Target: the pilus assembly protein PilZ from an unclassified Lysobacter.

Target sequence: MNLPGAGGARQAIQTLALTTIDEVYAAYMPFVKHGGLFLKTTKRYSLGDPVFLVVTLPSSTERHAVACHVCWYTPARAQESRVEGIGLQFDDTNEAATLRGQIENLLAGRESESPTATL

Starting nanobody: QVQLQESGGGLEQAGDSLRLSCAASGLTSSFYLMGWFRQAPGKEREFVAYIVSIGDYTYYTNSVKGRFTISRDNAKNTVYLQMNSLKPEDTAVYYCARTDGPPYRRRPSDYDYWGQGTQVTVSS

Predicted complex (target, then binder):
């Protein structure tokens, strides 16, 4: 079975296993167009880099394979509790829309955030 | 180092409006959130609103939705909180805060930099 994005150095493949609702909330970026997820990583990326993301949500064995690109960078700070990583904006695909809908259903009881603008 | 300074607090009557300002200096990142928190006497600091540096995305705690508006002026490095239809329960010290971090967004522990606070008092 051929994996999307597997073809060498042009597109990174990353995995993100979200095992609790709190982890989903912490990773989800509702403020970017099409939605996004924050990935903790020390690997170096540039804005716009394509990343293929395989996501697992709580209480599900389904793997969501979504094309993304880097839209946000959070640097590490030695004196802070903040974790270094990147924000991955979902590309405009059916797979991303499905994942976003499932994420928003999971977060519905946790007081969903409503965007007033998108990127 | 990032420094934040609030201004605009004061004494108002219920139903009135007030605008708070938060001037920022020493900014080093294009990816950040600015937020307003408030602390009433004897209570813990609570989230009011935040604005994201990209896309002008805003978010509000339920008790202020429709009454408060957060906005920013990037040329002045200033964030505003417009508070309309004030209520006595809005009485608090209001704090401006900033983080370059990822999206918990609503807890005081998620913010790296804080202002000194400005008092807002709303009488009935």
């Amino acid at each position: 079975m051929n994996l999307p994005g597997a073809g060498g150095a042009r597109q990174a493949i990353q995995t993100l296993a979200l095992t609790t609702i709190d982890e989903v909330y912490a990773a989800y970026m509702p403020f970017v167009k099409h939605g996004g997820l924050f990935l903790k990583t020390t690997k170096r990326y540039s804005l716009g880099d394509p990343v293929f993301l395989v996501v697992t949500l709580p209480s599900s064995t389904e793997r969501h394979a979504v094309a993304c690109h880097v839209c946000w960078y959070t640097p590490a700070r030695a004196q802070e509790s903040r974790v270094e990583g990147i924000g991955l904006q979902f590309d405009d695909t059916n797979e991303a829309a499905t994942l976003r809908g499932q994420i928003e259903n999971l977060l519905a009881g946790r007081e969903s955030e409503s965007p007033t603008a998108t990127l | 180092q990032v420094q934040l300074q609030e201004s605009g607090g004061g004494l108002e009557q219920a139903g009135d409006s007030l605008r708070l300002s938060c001037a920022a200096s020493g900014l080093t990142s294009s990816f950040y959130l600015m937020g307003w928190f408030r602390q009433a006497p004897g209570k813990e600091r609570e989230f009011v609103a935040y604005i994201v540096s990209i896309g002008d995305y805003t978010y509000y705690t339920n008790s202020v939705k429709g009454r408060f508006t957060i906005s920013r002026d990037n040329a002045k490095n200033t964030v505003y909180l417009q508070m309309n239809s004030l209520k006595p329960e809005d009485t608090a010290v209001y704090y401006c805060a900033r983080t370059d971090g990822p999206p918990y967004r609503r807890r005081p522990s998620d913010y790296d930099y804080w202002g000194q606070g400005t008092q807002v008092t709303v009488s009935s």

All the structures and binding outcomes here are computed by a structure prediction model; no assay has measured any of them.

In which direction does p.Tyr57Leu, in the nanobody's CDR2, shift predicted affinity for the target?

Result: Downward; predicted affinity drops sharply, and the starting design stays the best so far. Tyr57 rests against the target's Pro30, Phe31 and Pro115. With leucine, the model no longer settles on a reliable placement. Leucine is also greasy, so the loss may reflect the missing aromatic ring, which suits a patch of proline and phenylalanine.

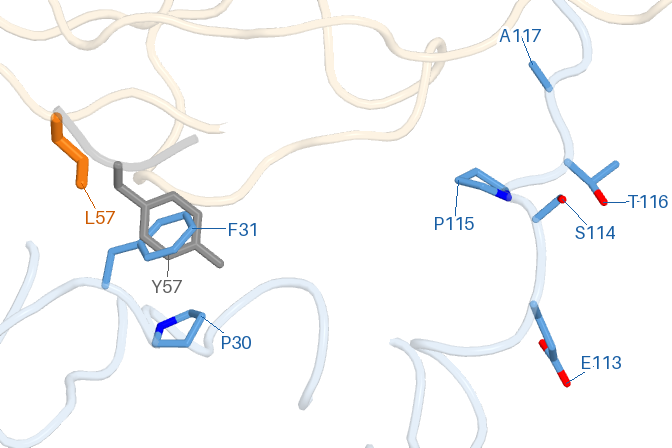
p.Tyr57Leu in close-up, with the old side chain in gray, the new one in orange and target residues including Pro30, Phe31 and Pro115 in blue. These views use one predicted model apiece and draw its polar contacts as dashes; some don't hold up in repeat predictions, and the text doesn't count them.

Is the CDR2 variant p.Tyr50Trp/Asp56Glu/Tyr57Leu an upgrade over the best design so far?

Result: No, it's a steep downgrade by prediction, and it is not kept. Tyr50 hydrogen-bonds to the target's Glu113, Asp56 sits at the edge near Thr116 and Ala117, and Tyr57 covers Pro30 and Phe31. None of the three replacements has a dependable modelled position. Tyr57Leu is already predicted to be harmful alone, so the other two mutations can't be judged from this variant.

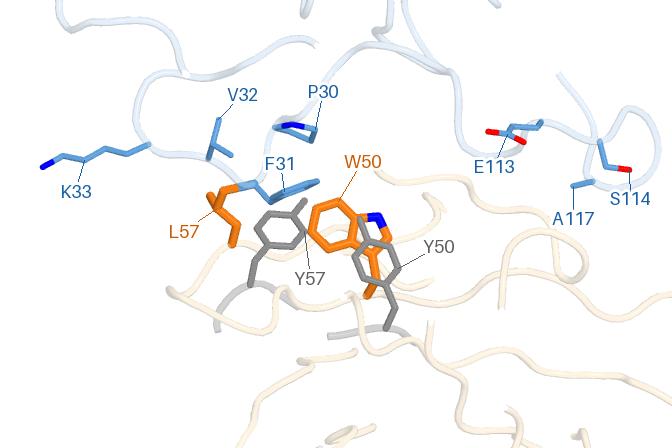
p.Tyr50Trp and p.Tyr57Leu near the target's Pro30, Phe31 and Glu113.

Is complex formation favoured or disfavoured by p.Pro103Tyr/Tyr104Gly/Arg105Glu, three neighbouring mutations in CDR3?

Result: Favoured; predicted binding improves, and this variant becomes the best design so far. Pro103 touches the target's Ala26, Ala27 and Phe38. Tyr103 instead lies on Phe38 and Arg82, and its side chain hydrogen-bonds to the backbone of Val83. Residue 104 stays marginal, while Glu105 gains a backbone hydrogen bond to Tyr25 and contact with Pro30. The whole pose also shifts, bringing Pro102 onto Met29, Phe31 and Trp72. A tyrosine that offers both a ring and a polar group may help, but the three mutations can't be separated.

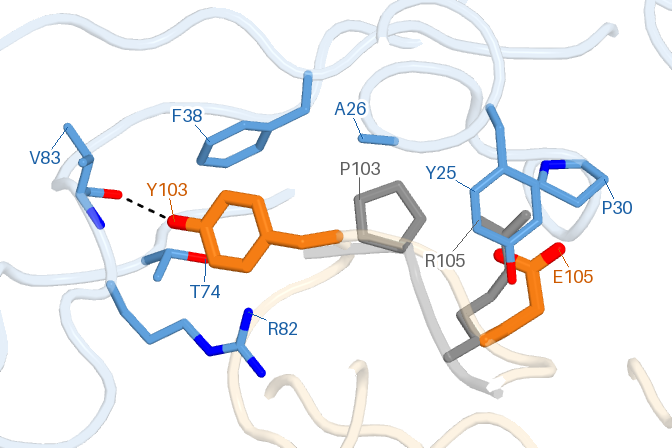
p.Pro103Tyr and p.Arg105Glu beside the target's Tyr25, Phe38, Arg82 and Val83.

How does predicted affinity change with p.Pro102Thr, one step earlier in CDR3?

Result: It falls steeply, so Pro102 stays. Proline and threonine touch the same target residues: Met29, Phe31, Phe38 and Trp72. The contacts therefore don't explain the loss. One possibility is that threonine's polar hydroxyl is a poorer match for such a greasy pocket.

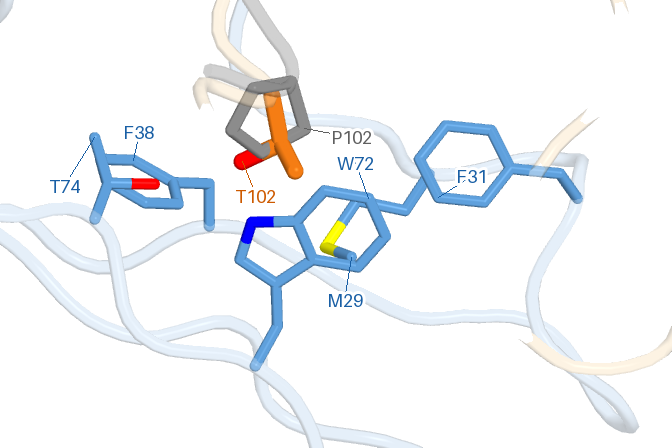
p.Pro102Thr among the target's Met29, Phe31, Phe38 and Trp72.

Would p.Phe31Trp/Tyr103Trp/Tyr111Phe, one mutation in CDR1 and two in CDR3, push predicted affinity up or down?

Result: Down, and by a large margin; the variant is dropped. Before the change, the binder's Phe31 lies on the target's Leu47 and Trp72, Tyr103 on Phe38 and Arg82, and Tyr111 only grazes Arg82. The model can't place the new side chains with confidence. Two larger tryptophans may crowd the surface, though no single mutation can be blamed.

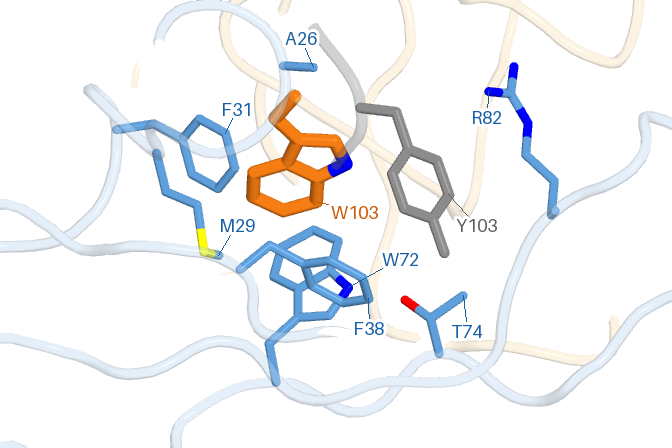
p.Tyr103Trp, laid onto the earlier design's pose, near the target's Phe38 and Arg82.

Is p.Tyr103Leu an upgrade over the best design so far?

Result: Yes, it's a predicted upgrade, and leucine is carried forward. Tyr103 gives up its contact with the target's Arg82 and its hydrogen bond to the Val83 backbone. Leu103 turns to Ala26, Phe38 and Lys40 instead, and nearby Thr99 regains a hydrogen bond to Arg82. A compact greasy side chain plausibly suits Ala26 and Phe38.

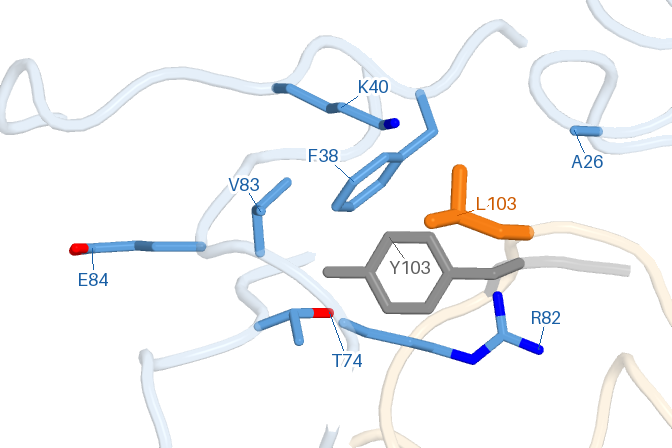
p.Tyr103Leu beside the target's Ala26, Phe38 and Lys40.

Does p.Tyr57Val/Tyr59Ile/Tyr111Arg, with two mutations in CDR2 and one in CDR3, favour or disfavour the complex?

Result: Disfavoured, strongly, in the model's view; the best design is unchanged. Of the three tyrosines, only Tyr57 has substantial contact, with the target's Pro30 and Phe31. Tyr59 just brushes Glu111, and Tyr111 has no lasting contact. The variant has no trustworthy pose. Losing the ring at 57 is the likeliest cause, in line with the leucine result there, but the other two may contribute.

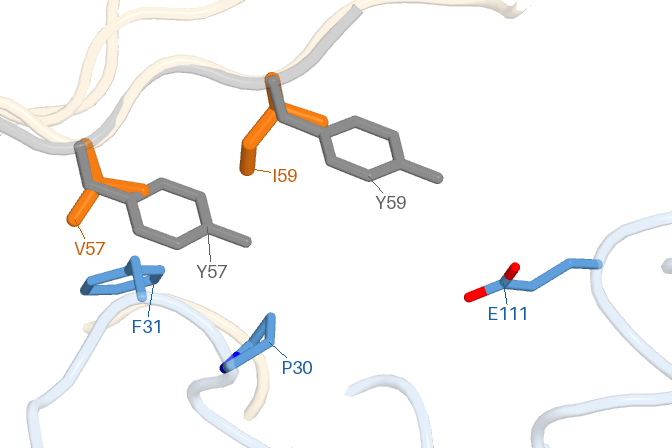
p.Tyr57Val and p.Tyr59Ile, laid onto the earlier design's pose, near the target's Pro30, Phe31 and Glu111.

What happens to predicted affinity with p.Phe31Ile/Pro102Ile/Asp110Arg, spanning CDR1 and CDR3?

Result: It falls a long way, and none of the three is kept. The binder's Phe31 covers the target's Leu47 and Trp72, Pro102 sits among Met29, Phe31, Phe38 and Trp72, and Asp110 hydrogen-bonds to Tyr25. The model finds no reliable arrangement for the replacements. Asp110Arg also reverses a charge, but the separate effects remain unknown.

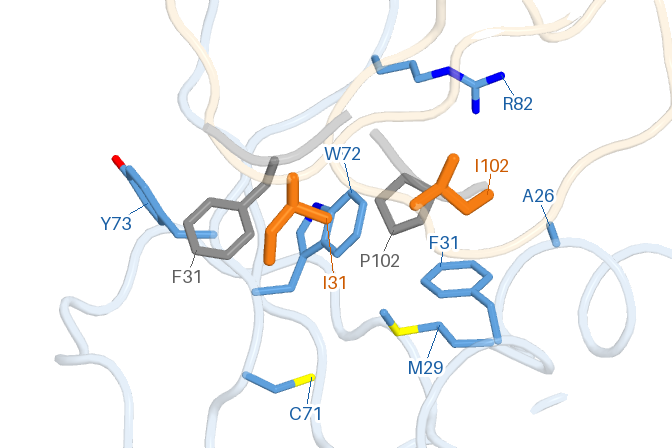
p.Phe31Ile and p.Pro102Ile, laid onto the earlier design's pose, near the target's Met29, Phe31 and Trp72.

Which way does p.Phe31Trp/Gly101Trp/Gly104Phe, in CDR1 and CDR3, move predicted affinity?

Result: Sharply downward; the best design so far stands. Gly101 lightly touches the target's Thr74 and Arg82, while Gly104 forms a backbone-to-backbone hydrogen bond with Ala26. The modelled pose is too uncertain to read new contacts from. Three bulky aromatic side chains at once may be more than the site can hold.

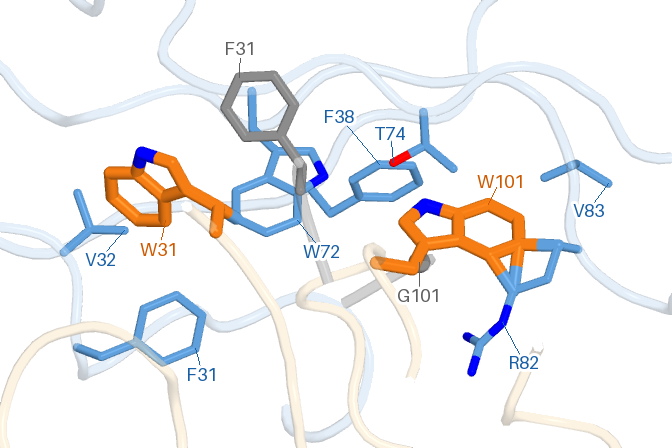
p.Phe31Trp and p.Gly101Trp near the target's Phe38, Trp72 and Arg82.

Is p.Phe31Asn/Gly101Tyr/Leu103Tyr, at two of those positions plus 103, a step up from the best design so far?

Result: Yes, it's a predicted step up, and all three mutations are carried forward. Asn31 keeps contact with the target's Trp72 but leaves Leu47. Tyr101 reaches Phe38, Thr74, Arg82 and Val83, with a side-chain hydrogen bond to the Val83 backbone. Tyr103 covers Ala26, Ala27, Phe38 and Lys40. The new contacts at 101 are the most visible gain, and tyrosine's mix of ring and hydroxyl fits that mixed surface, but the credit is shared.

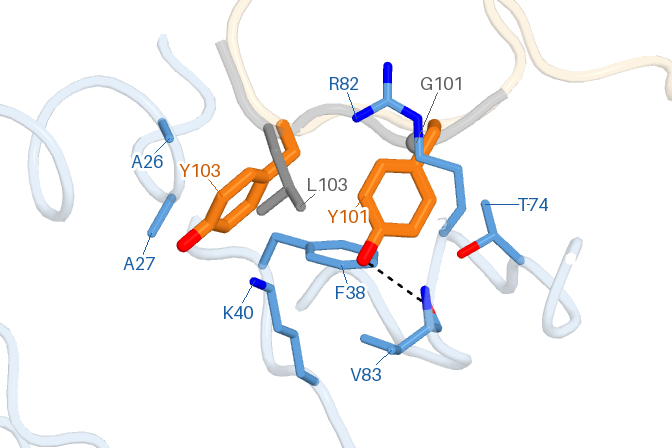
p.Gly101Tyr and p.Leu103Tyr across the target's Ala26, Phe38, Lys40, Arg82 and Val83.

Does p.Pro102Ile/Glu105Arg/Arg106Gly, all in CDR3, favour complex formation?

Result: No; formation is predicted to be strongly disfavoured, and the variant is discarded. Ile102 still touches the target's Met29, Phe38 and Trp72, and adds Phe31. Arg105 hydrogen-bonds to the backbones of Tyr25 and Tyr28, but Gly106 gives up Arg106's contacts with Tyr25. The pose moves, and the binder's Arg107 loses its salt bridge with Asp22. That lost charge pairing may matter, though the mutations can't be told apart.

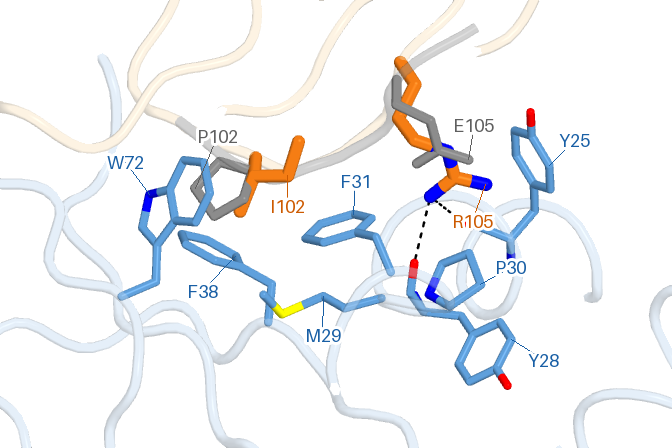
p.Pro102Ile and p.Glu105Arg near the target's Tyr25, Tyr28, Met29 and Phe31.

How is predicted affinity affected by p.Arg107Gly alone?

Result: It drops heavily, so Arg107 remains. Arg107 pairs with the target's Asp22 and lies against Tyr25; glycine has no side chain to do either. The pose shifts, the backbone hydrogen bonds from residues 105 and 106 to Tyr25 disappear, and the binder's Glu105 ends up close to Asp22, where like charges repel. Losing the positive charge is a reasonable explanation.

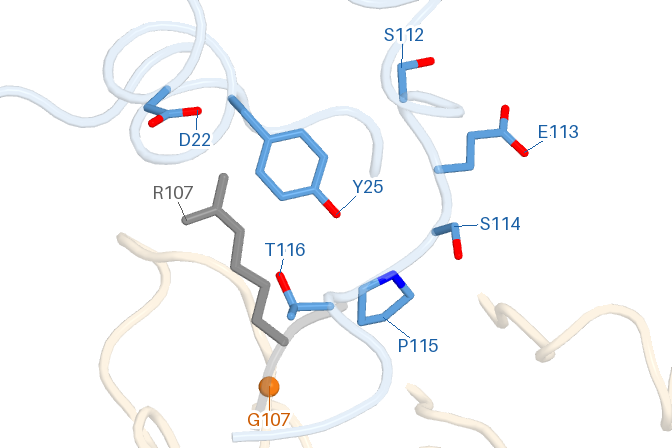
p.Arg107Gly near the target's Asp22, Tyr25 and Thr116.

Should p.Tyr57Arg/Tyr101Phe/Pro102Asp, in CDR2 and CDR3, raise or lower predicted affinity?

Result: Lower it, by a wide margin; the best design is unchanged. Tyr57 sits on the target's Pro30 and Phe31, Tyr101 holds the Val83 backbone, and Pro102 nestles by Met29, Phe38 and Trp72. The model has no firm placement for the new residues. Putting charges at 57 and 102, against greasy surface, is a likely problem, while the effect of Tyr101Phe stays hidden.

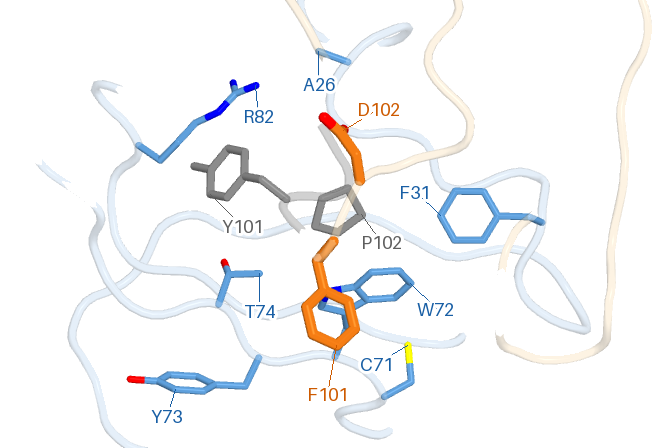
p.Tyr101Phe and p.Pro102Asp, laid onto the earlier design's pose, near the target's Phe31, Trp72 and Arg82.

Is p.Tyr57Asn/Tyr103Phe/Asp112Tyr, in CDR2 and CDR3, better than the best design so far?

Result: No, it's a large predicted downgrade and goes no further. Asn57 only skims the target's Phe31. Phe103 keeps Ala26, Ala27 and Phe38 but not Lys40. Tyr112 stays by Glu80 and bonds to the Gln79 backbone, yet Asp112's salt bridge with Arg82 is gone. The pose also shifts. Losses at 57 and 112 both look plausible as causes, and Tyr103Phe can't be judged here.

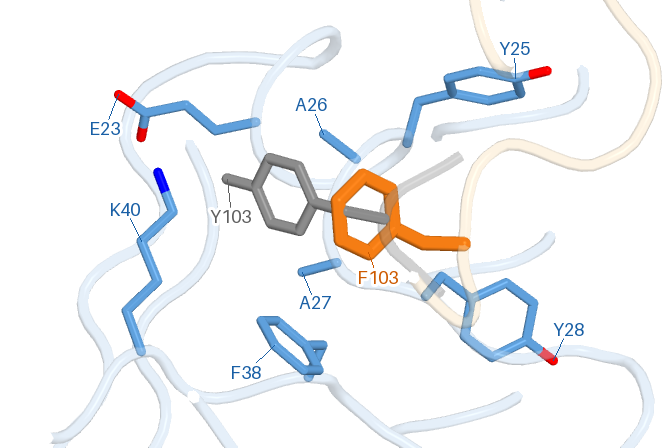
p.Tyr103Phe near the target's Ala26, Ala27, Phe38 and Lys40.

Does p.Asp112Ser, alone near the end of CDR3, help or hinder the complex?

Result: It hinders it, with a large predicted loss, and Asp112 is retained. Asp112 forms a salt bridge with the target's Arg82 while lying against Glu80. Ser112 hydrogen-bonds to Glu80 instead. An uncharged serine can't replace the pairing with Arg82, which probably outweighs the new bond.

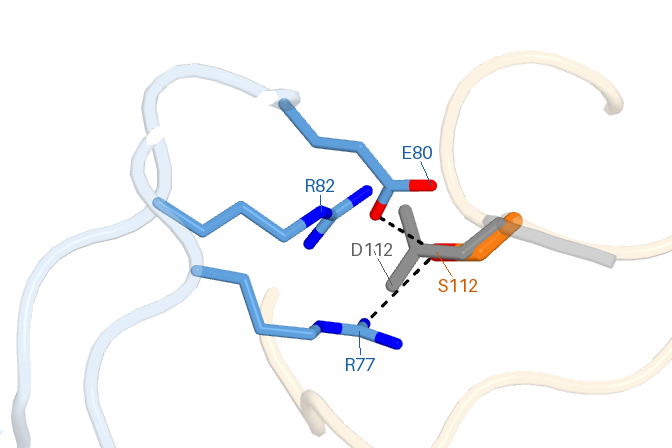
p.Asp112Ser between the target's Glu80 and Arg82.

What does p.Gly104Arg/Glu105Arg/Arg107Gly, again in CDR3, do to predicted affinity?

Result: It cuts it severely, and the variant is rejected. Arg104 lies on the target's Tyr25 and Pro30, but Gly104's backbone bond to Ala26 is lost. Arg105 comes near Arg82, a clash of like charges, and Gly107 no longer pairs with Asp22. The pose shifts too. Arg107Gly is predicted to be damaging alone, so it probably contributes; the other two remain unresolved.

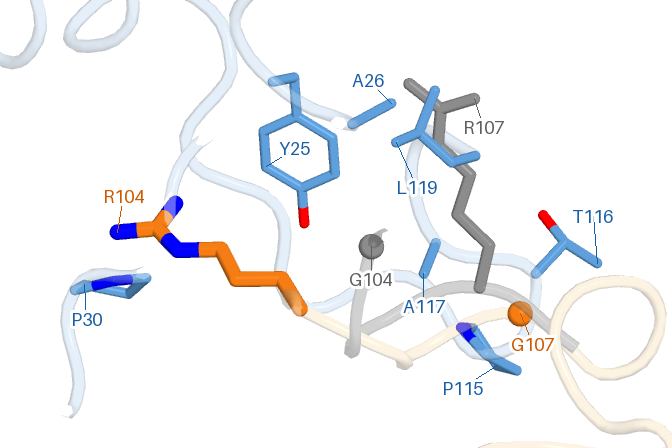
p.Gly104Arg and p.Arg107Gly near the target's Tyr25, Pro30 and Leu119.

In which direction does p.Tyr101Glu, a single mutation in CDR3, shift predicted affinity?

Result: Downward, and far; Tyr101 stays. Glu101 keeps contact with the target's Arg82 but loses Phe38, Thr74, Val83 and the bond to the Val83 backbone. Opposite charges near Arg82 evidently don't make up for this in the model, perhaps because a charged side chain is a poor partner for Phe38 and Val83.

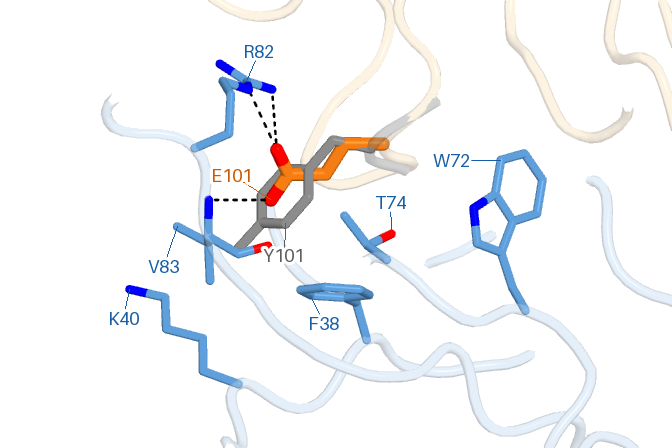
p.Tyr101Glu near the target's Phe38, Thr74, Arg82 and Val83.

The best design overall is therefore the one carrying p.Phe31Asn/Gly101Tyr/Pro103Tyr/Tyr104Gly/Arg105Glu relative to the start, and it is predicted to bind far better than the starting nanobody.

Final sequence: QVQLQESGGGLEQAGDSLRLSCAASGLTSSNYLMGWFRQAPGKEREFVAYIVSIGDYTYYTNSVKGRFTISRDNAKNTVYLQMNSLKPEDTAVYYCARTDYPYGERRPSDYDYWGQGTQVTVSS

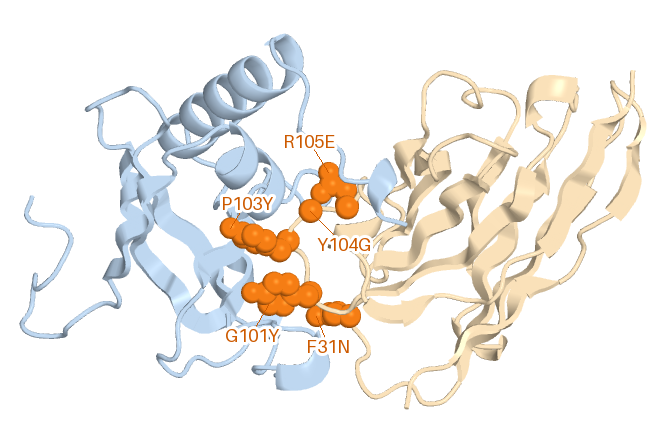
The whole final complex, with the target in pale blue, the binder in pale orange and the side chains that differ from the start as orange spheres.

What does this target want from a binder? The predictions favor a CDR3 that combines greasy, aromatic and charged contacts, supported by CDR2. Position 57 wants tyrosine against the target's Pro30 and Phe31: leucine fails alone, and every variant with another residue there also fails. Position 102 favors proline beside Met29, Phe38 and Trp72; threonine fails alone, and isoleucine and aspartate fail in company.

Position 101 suits tyrosine, which spans Phe38 to Val83; glutamate is a poor swap. Position 103 is more forgiving, since tyrosine and leucine each appear in improved designs, depending on their neighbours. Arg107 should keep its positive charge for Asp22, and Asp112 its negative charge for Arg82. Glycine at 104 and glutamate at 105 belong to the best design, but their individual value is untested, as is that of asparagine at 31.

The main things to avoid are removing the ring at 57, removing the charges at 107 or 112, and placing a charge at 101. Stacking several bulky changes into one variant also fares badly here, though which of them does the harm remains open.